# Fitting a minibinder to a DUF448 domain-containing protein

This site on a DUF448 domain-containing protein from Mollicutes mixes hydrophobic side chains with acidic and other polar groups. A binder has to cover the greasy parts while compensating any polar group that it strips of water. Every structure and outcome here is computed, and none rests on a binding measurement.

Target sequence: MKHTPLRTCLITREKLPKNQLLRIVKTKDQGVIFDSTGKMNGRGAYIKNDIKVIKKAKQKKLLSKHFETDVHASLYETLEAMCHDA

Starting minibinder, 91 residues: QQQQQEQQEEELAQELAQVAQSEEGQQQLRRAGAKEYGGRRAGPQFYGQLRSLLMLRRDALRMRSPRRRRRVLRVVYRQLREARRILRAAQ

Modelled complex:
């Protein structure tokens, strides 16, 4: 509980507990996808579980820039659905 | 109508899960992805995206927040329906 690992949000650069972040992973075969398990193999990035942060990442194409590949709009739709209620 | 839509959604997920579990079905998914999106990696990526979506469905069904569960499942089933359309169009 007090020892939840911290990870840095790709967008805001805040260090947050993992349970306040959404993990996205670039896999060799599956492209850039949301990792609901937290255990998928591949290069991962974390985004704050906040609708404004996710919309900023979408608008400025920050996931595509970070992973150096196209990111399908369906990923952002999934991330938005995972957000906490406002 | 609510019960009918929920039955259709369950059948959709079961259909795609069965396809994704067999070697023949996995090849069908790869061919469909390659046809729809083109490119060498489109087939494996389509198959992988479907697998990820089915995993997310299982996690979403266990969510304790009904509002969040409904929101996530709505997105999941919309994307599963698109995947089934792509698979069927390649046949």
């Amino acid at each position: 509980m007090k020892h939840t690992p911290l990870r840095t949000c790709l967008i805001t650069r805040e260090k947050l507990p993992k349970n306040q972040l959404l993990r996205i992973v670039k896999t060799k075969d599956q492209g850039v996808i949301f990792d609901s398990t937290g255990k998928m193999n591949g290069r991962g990035a974390y985004i704050k579980n906040d609708i404004k942060v996710i919309k900023k990442a979408k608008q400025k194409k920050l996931l595509s820039k970070h992973f150096e590949t196209d990111v399908h709009a369906s990923l952002y739709e999934t991330l938005e659905a995972m957000c906490h209620d406002a | 109508q609510q019960q009918q839509q929920e039955q259709q959604e369950e059948e959709l997920a079961q259909e795609l899960a069965q396809v994704a579990q067999s070697e023949e079905g996995q090849q069908q998914l790869r061919r469909a992805g390659a046809k729809e999106y083109g490119g060498r990696r489109a087939g494996p990526q389509f198959y992988g995206q479907l697998r990820s979506l089915l995993m997310l469905r299982r996690d979403a069904l266990r969510m304790r927040s009904p509002r969040r569960r409904r929101r996530v499942l709505r997105v999941v089933y919309r994307q599963l329906r698109e995947a089934r359309r792509i698979l069927r169009a390649a046949q």

At the start, binder helix 3 lies against target Ile33, Phe34, Ser36 and Met40, while helix 4 follows the target from Ser74 to Asp85. Each round alters the working design, meaning the best so far, and is compared with it. Residues are the binder's unless assigned to the target.

## Helix 3 and the target strand

Problem: In round 1, what does P44I/Y47F/R51A/M55R do?

Solution: Predicted affinity increases, and this becomes the working design. Ile44 rests against target Asp29 and Gln30, where proline only grazed the aspartate, and Phe47 reaches target Gln30, which tyrosine did not. Position 51 still only skims target Gln30, and Arg55 keeps methionine's contact with target Met40. Gln45 gains a hydrogen bond to the backbone of target Val32, and Gln49 to target Ser74, though Leu56 leaves target Phe34. Better coverage of the target loop may help, but no single substitution can take the credit.

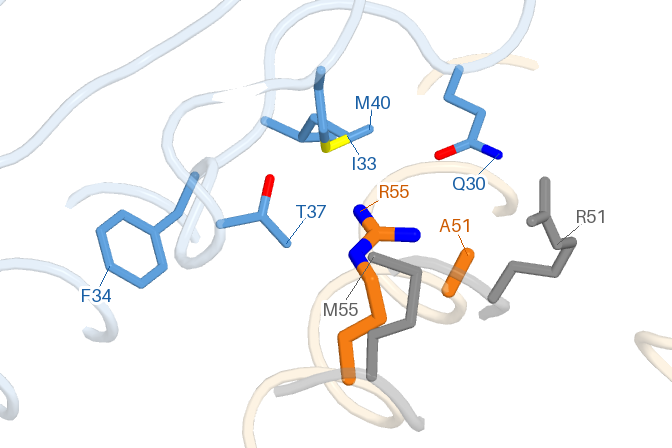
M55R and R51A near target Gln30, Ile33 and Met40, with old side chains gray, new ones orange and target residues blue. The close-ups each come from a single predicted structure, whose polar contacts are dashed; only those that persist from model to model count as bonds in the text.

Problem: How does I44S/Q45N/L53F/R71Y fare in round 2?

Solution: Predicted affinity decreases sharply, so the set is dropped. The smaller Ser44 only brushes the target loop, and Asn45 loses glutamine's hydrogen bond to target Val32. On helix 4, Tyr71 meets target His84 but gives up arginine's bonds to the backbone of target Ala81 and Cys83 and its salt bridge to target Asp85. New packing of Phe53 against target Ser74 and Thr78 apparently cannot repay these losses.

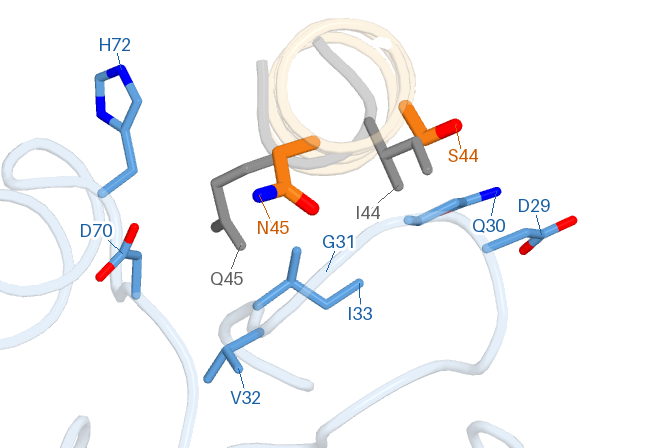
Q45N and I44S beside target Asp29, Gln30, Val32 and His72.

## Helices 3 and 4 and an outlying loop

Problem: Round 3 tries R78M on helix 4. What follows?

Solution: Predicted affinity decreases, and Arg78 stays. Arginine forms a salt bridge with target Glu77, which neutral methionine hardly reaches, so the charge pairing probably matters.

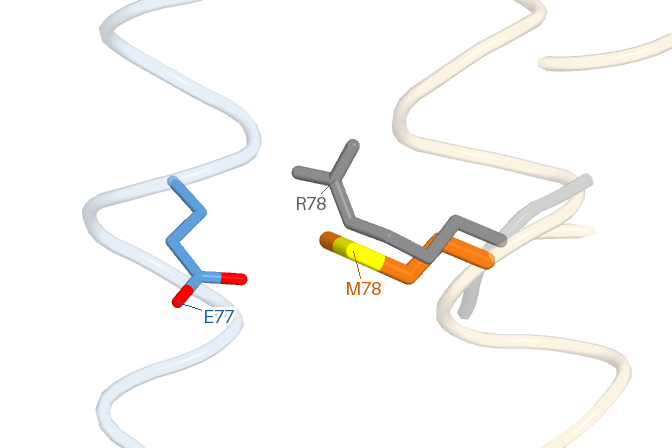
R78M opposite target Glu77.

Problem: What comes of S22T in round 4?

Solution: Predicted affinity is essentially unchanged, and Ser22 remains. Neither side chain at this loop position makes lasting contact with the target.

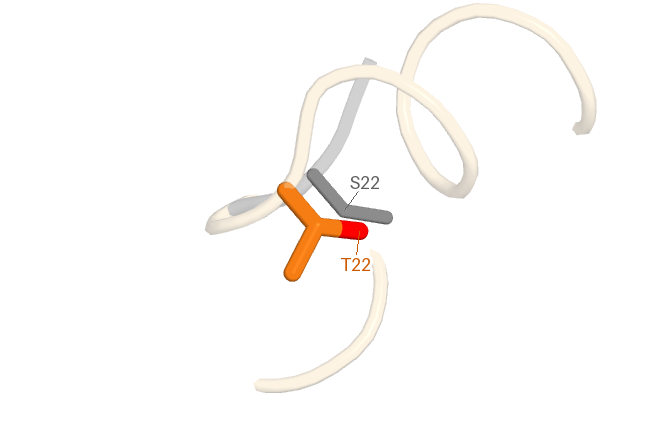
S22T, with no target residue close enough to draw.

Problem: What is the effect of F47Y/G48R/R55Y/R67N in round 5?

Solution: A large decrease in predicted affinity rules it out. Beforehand, Phe47 meets target Gln30, Gly48 skims target Gln30 and Ile33, Arg55 lies on target Met40, and Arg67 has no steady partner. The variant cannot be placed reliably on the target, so crowding by Arg48 is only a guess.

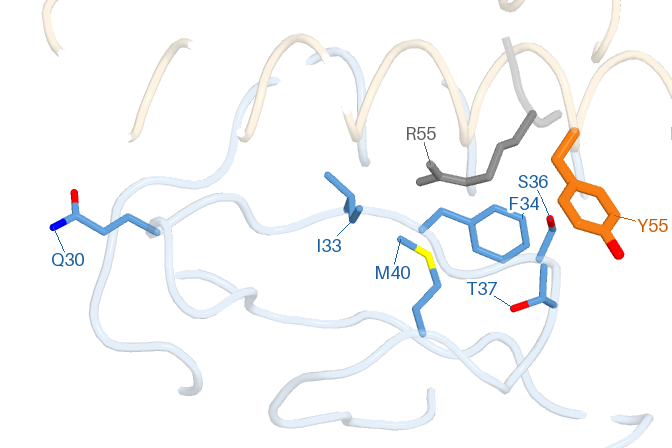
R55Y near target Gln30, Ile33 and Met40.

Problem: Where does I44W/F47I/G48Q/Q79M lead in round 6?

Solution: Predicted affinity decreases steeply, and the working design stands. The set replaces both residues covering target Gln30, enlarges Gly48, and removes the Gln79 amide that hydrogen-bonds to target Glu77. The modelled arrangement is too uncertain to show which change does the harm.

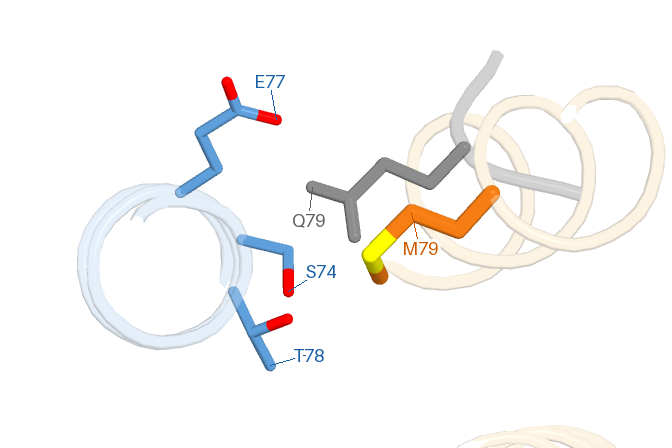
Q79M beside target Ser74, Glu77 and Thr78.

Problem: What happens with V72M, on helix 4, in round 7?

Solution: Predicted affinity decreases greatly, so Val72 is retained. Both side chains touch target Ala81 and Met82, but the variant loses the contact between Leu56 and target Met82. The longer methionine may disturb a snug hydrophobic cluster, although the contacts hardly explain so large an effect.

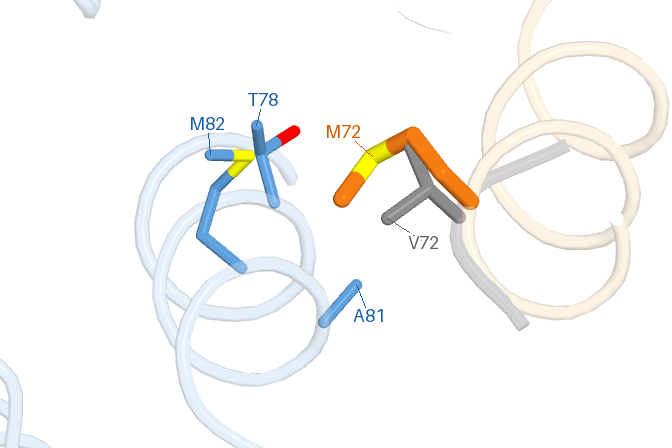
V72M against target Thr78, Ala81 and Met82.

Problem: How does the design respond to F47R in round 8?

Solution: Its predicted affinity decreases, and Phe47 stays. Arginine fails to take over the ring's contact with target Gln30, and Ile44 loses that partner too. A flat, rigid ring seems to cover the glutamine better than a flexible, charged chain.

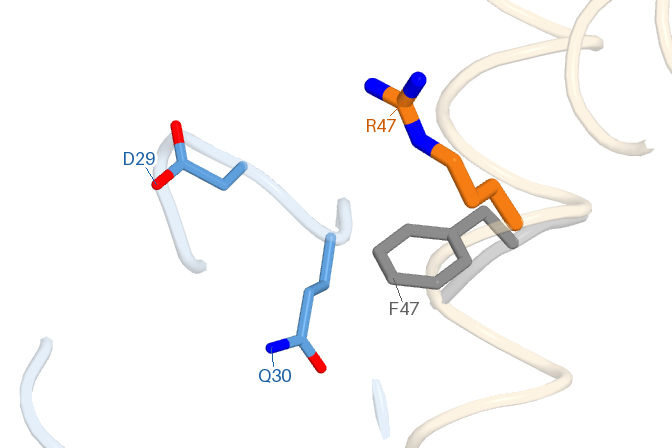
F47R near target Asp29 and Gln30.

Problem: Round 9 brings R68F to helix 4. What results?

Solution: Predicted affinity increases, and Phe68 joins the working design. Arginine's hydrogen bond to the backbone of target Met82 gives way to packing against target Met82 and His84. Aromatic rings pair well with methionine and histidine, which plausibly outweighs the lost bond.

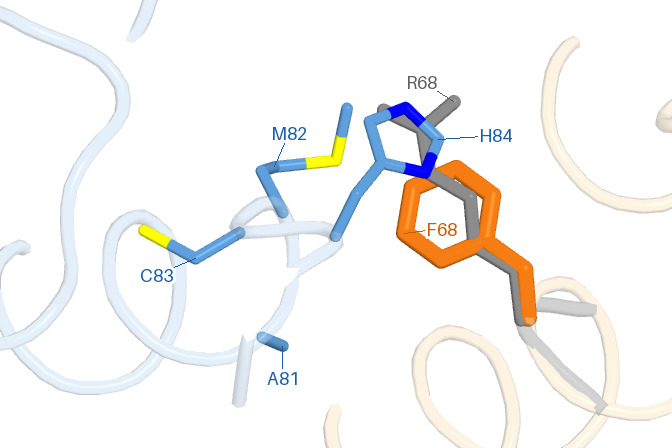
R68F alongside target Met82 and His84.

## The outer positions and the face of helix 3

Problem: What does K35E do in round 10?

Solution: Predicted affinity holds about level, and Lys35 is kept. Neither charge at this helix 2 position engages the target steadily.

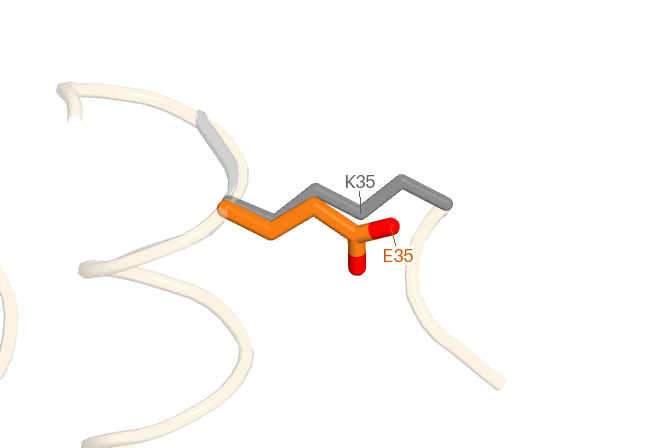
K35E, with no target residue within drawing range.

Problem: And Q2S in round 11?

Solution: There is little change in predicted affinity, so Gln2 remains. This helix 1 position lacks a stable target partner with either residue.

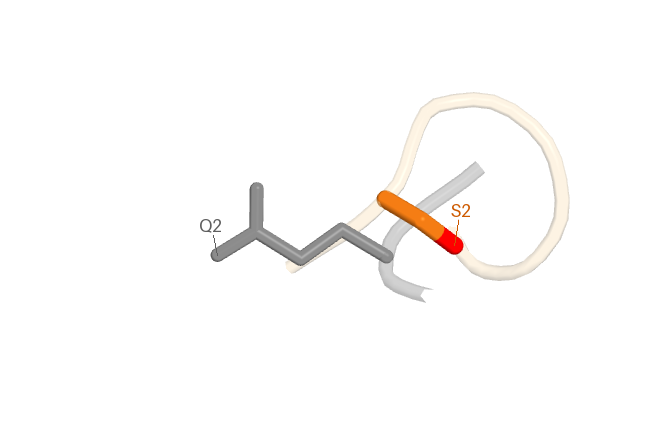
Q2S, with no target residue nearby to show.

Problem: How does F47G fare in round 12?

Solution: Predicted affinity decreases, and the substitution is discarded. Removing the ring ends its contact with target Gln30, and Ile44 slips off target Asp29. Together with round 8, this suggests that Phe47 both packs and steadies its neighbor.

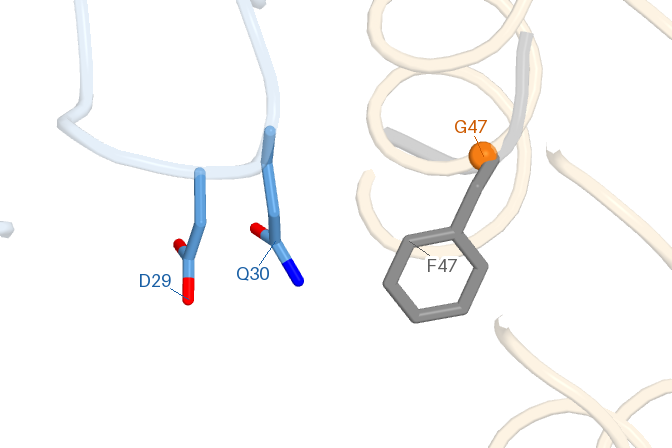
F47G beside target Asp29 and Gln30.

Problem: What follows from D59A in round 13?

Solution: An increase in predicted affinity carries Ala59 into the working design. Aspartate's hydrogen bond to target Ser36 disappears and alanine finds no partner, but Leu56 regains target Phe34. The carboxylate may cost more to dehydrate than its bond returns, and alanine also suits a helix.

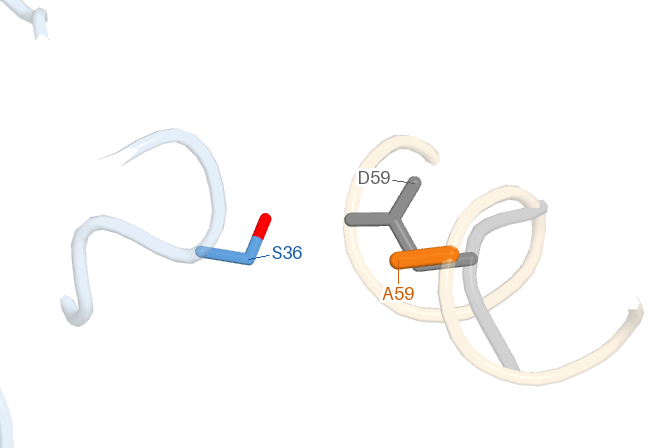
D59A next to target Ser36.

## Loop contacts and helix 4

Problem: What is the effect of S65L in round 14?

Solution: Predicted affinity stays much the same, and Ser65 remains. Like serine, leucine at this loop position finds no lasting hold on the target.

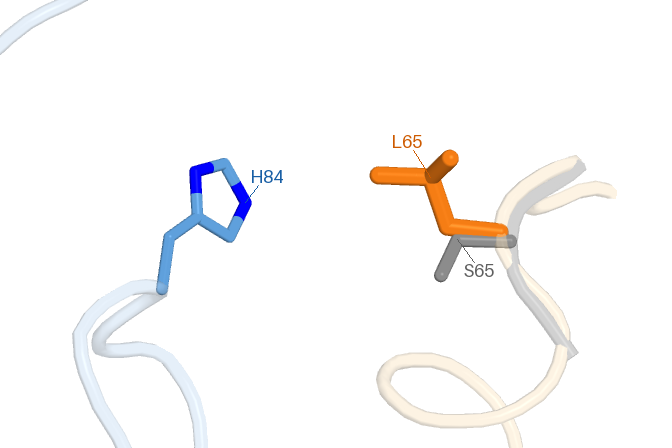
S65L with target His84.

Problem: Round 15 tries I44V. What happens?

Solution: Predicted affinity scarcely moves, so Ile44 is kept. Valine gives up target Asp29 but still meets target Gln30, suggesting that a smaller branched side chain is enough.

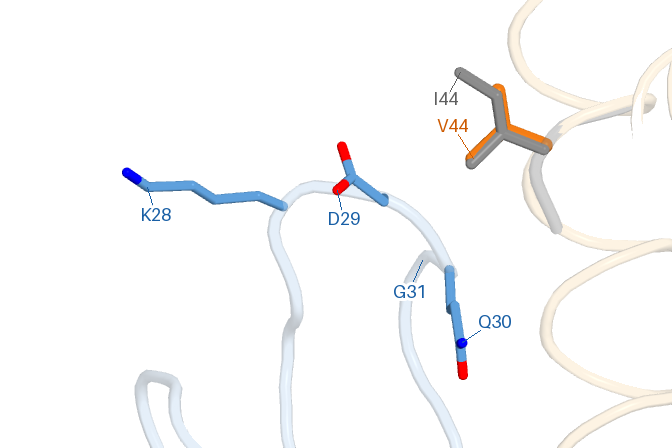
I44V by the target loop from Lys28 to Gly31.

Problem: What about I44Y in round 16?

Solution: Here predicted affinity decreases, and Ile44 again stays. Tyrosine keeps target Asp29 but loses target Gln30, and the hydrogen bond from Arg55 to that glutamine also goes. Set beside valine, this points to target Gln30 as the more valuable partner.

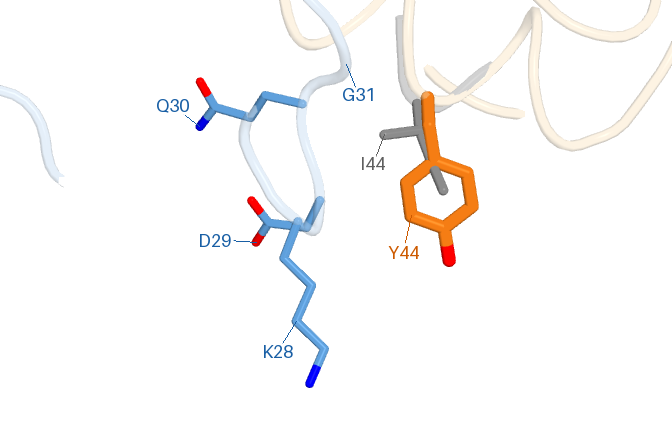
I44Y by the target loop from Lys28 to Gly31.

Problem: What does R71L/V72L/R78I/Q79I do in round 17?

Solution: Predicted affinity decreases sharply, and the set is rejected. These aliphatic side chains cannot reproduce the bonds from Arg71 to the target backbone, Arg78 to target Glu77, or Gln79 to target Ser74 and Glu77. Leu72 also adds bulk where valine meets target Met82. Lost polar pairing is a plausible cause, but no dependable placement of the variant emerges to confirm it.

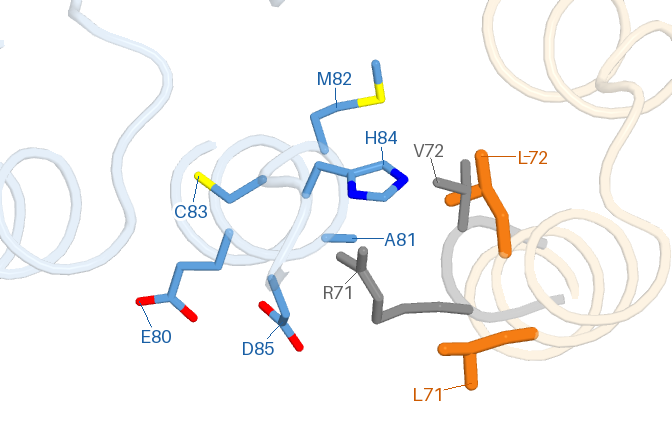
R71L and V72L, laid onto the earlier design's pose, near target Ala81, Met82 and Cys83.

## The whole interface

The best design overall comes from round 13 and carries P44I/Y47F/R51A/M55R/D59A/R68F. Its predicted affinity is far above that of the start, and its interface is modelled with confidence.

Final sequence: QQQQQEQQEEELAQELAQVAQSEEGQQQLRRAGAKEYGGRRAGIQFFGQLASLLRLRRAALRMRSPRFRRRVLRVVYRQLREARRILRAAQ

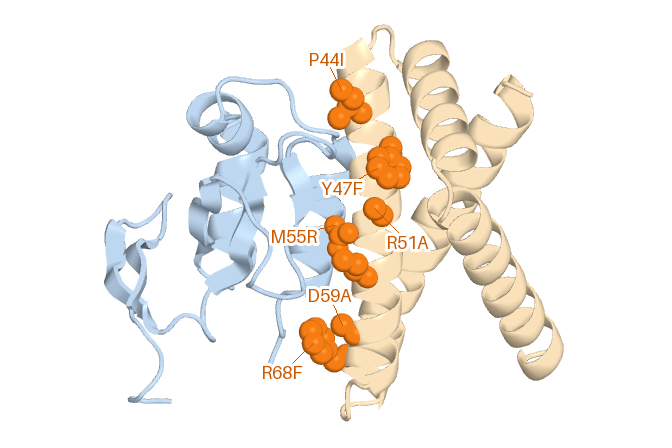
The final complex, with the target pale blue, the binder pale orange and side chains that differ from the start as orange spheres.

On helix 3, the predictions favor a compact branched residue at 44 and phenylalanine at 47, both against target Gln30, and alanine over aspartate at 59. The favored model also has Gln45 and Ser52 bonding to the backbone of the target strand, Arg55 on target Gln30 and Met40, and Leu56 bridging target Phe34 and Met82, though none of these is tested alone.

On helix 4, they favor Phe68 and a small Val72 around target Met82, with Arg78 pairing with target Glu77. Keeping the hydrogen bonds of Arg71 and Gln79 and the tiny Gly48 looks prudent, but that evidence comes only from combined substitutions.

The predictions argue against tyrosine at 44, arginine or glycine at 47, methionine at 72 or 78, and a uniformly greasy face on helix 4. The substitutions tried away from the interface make little difference.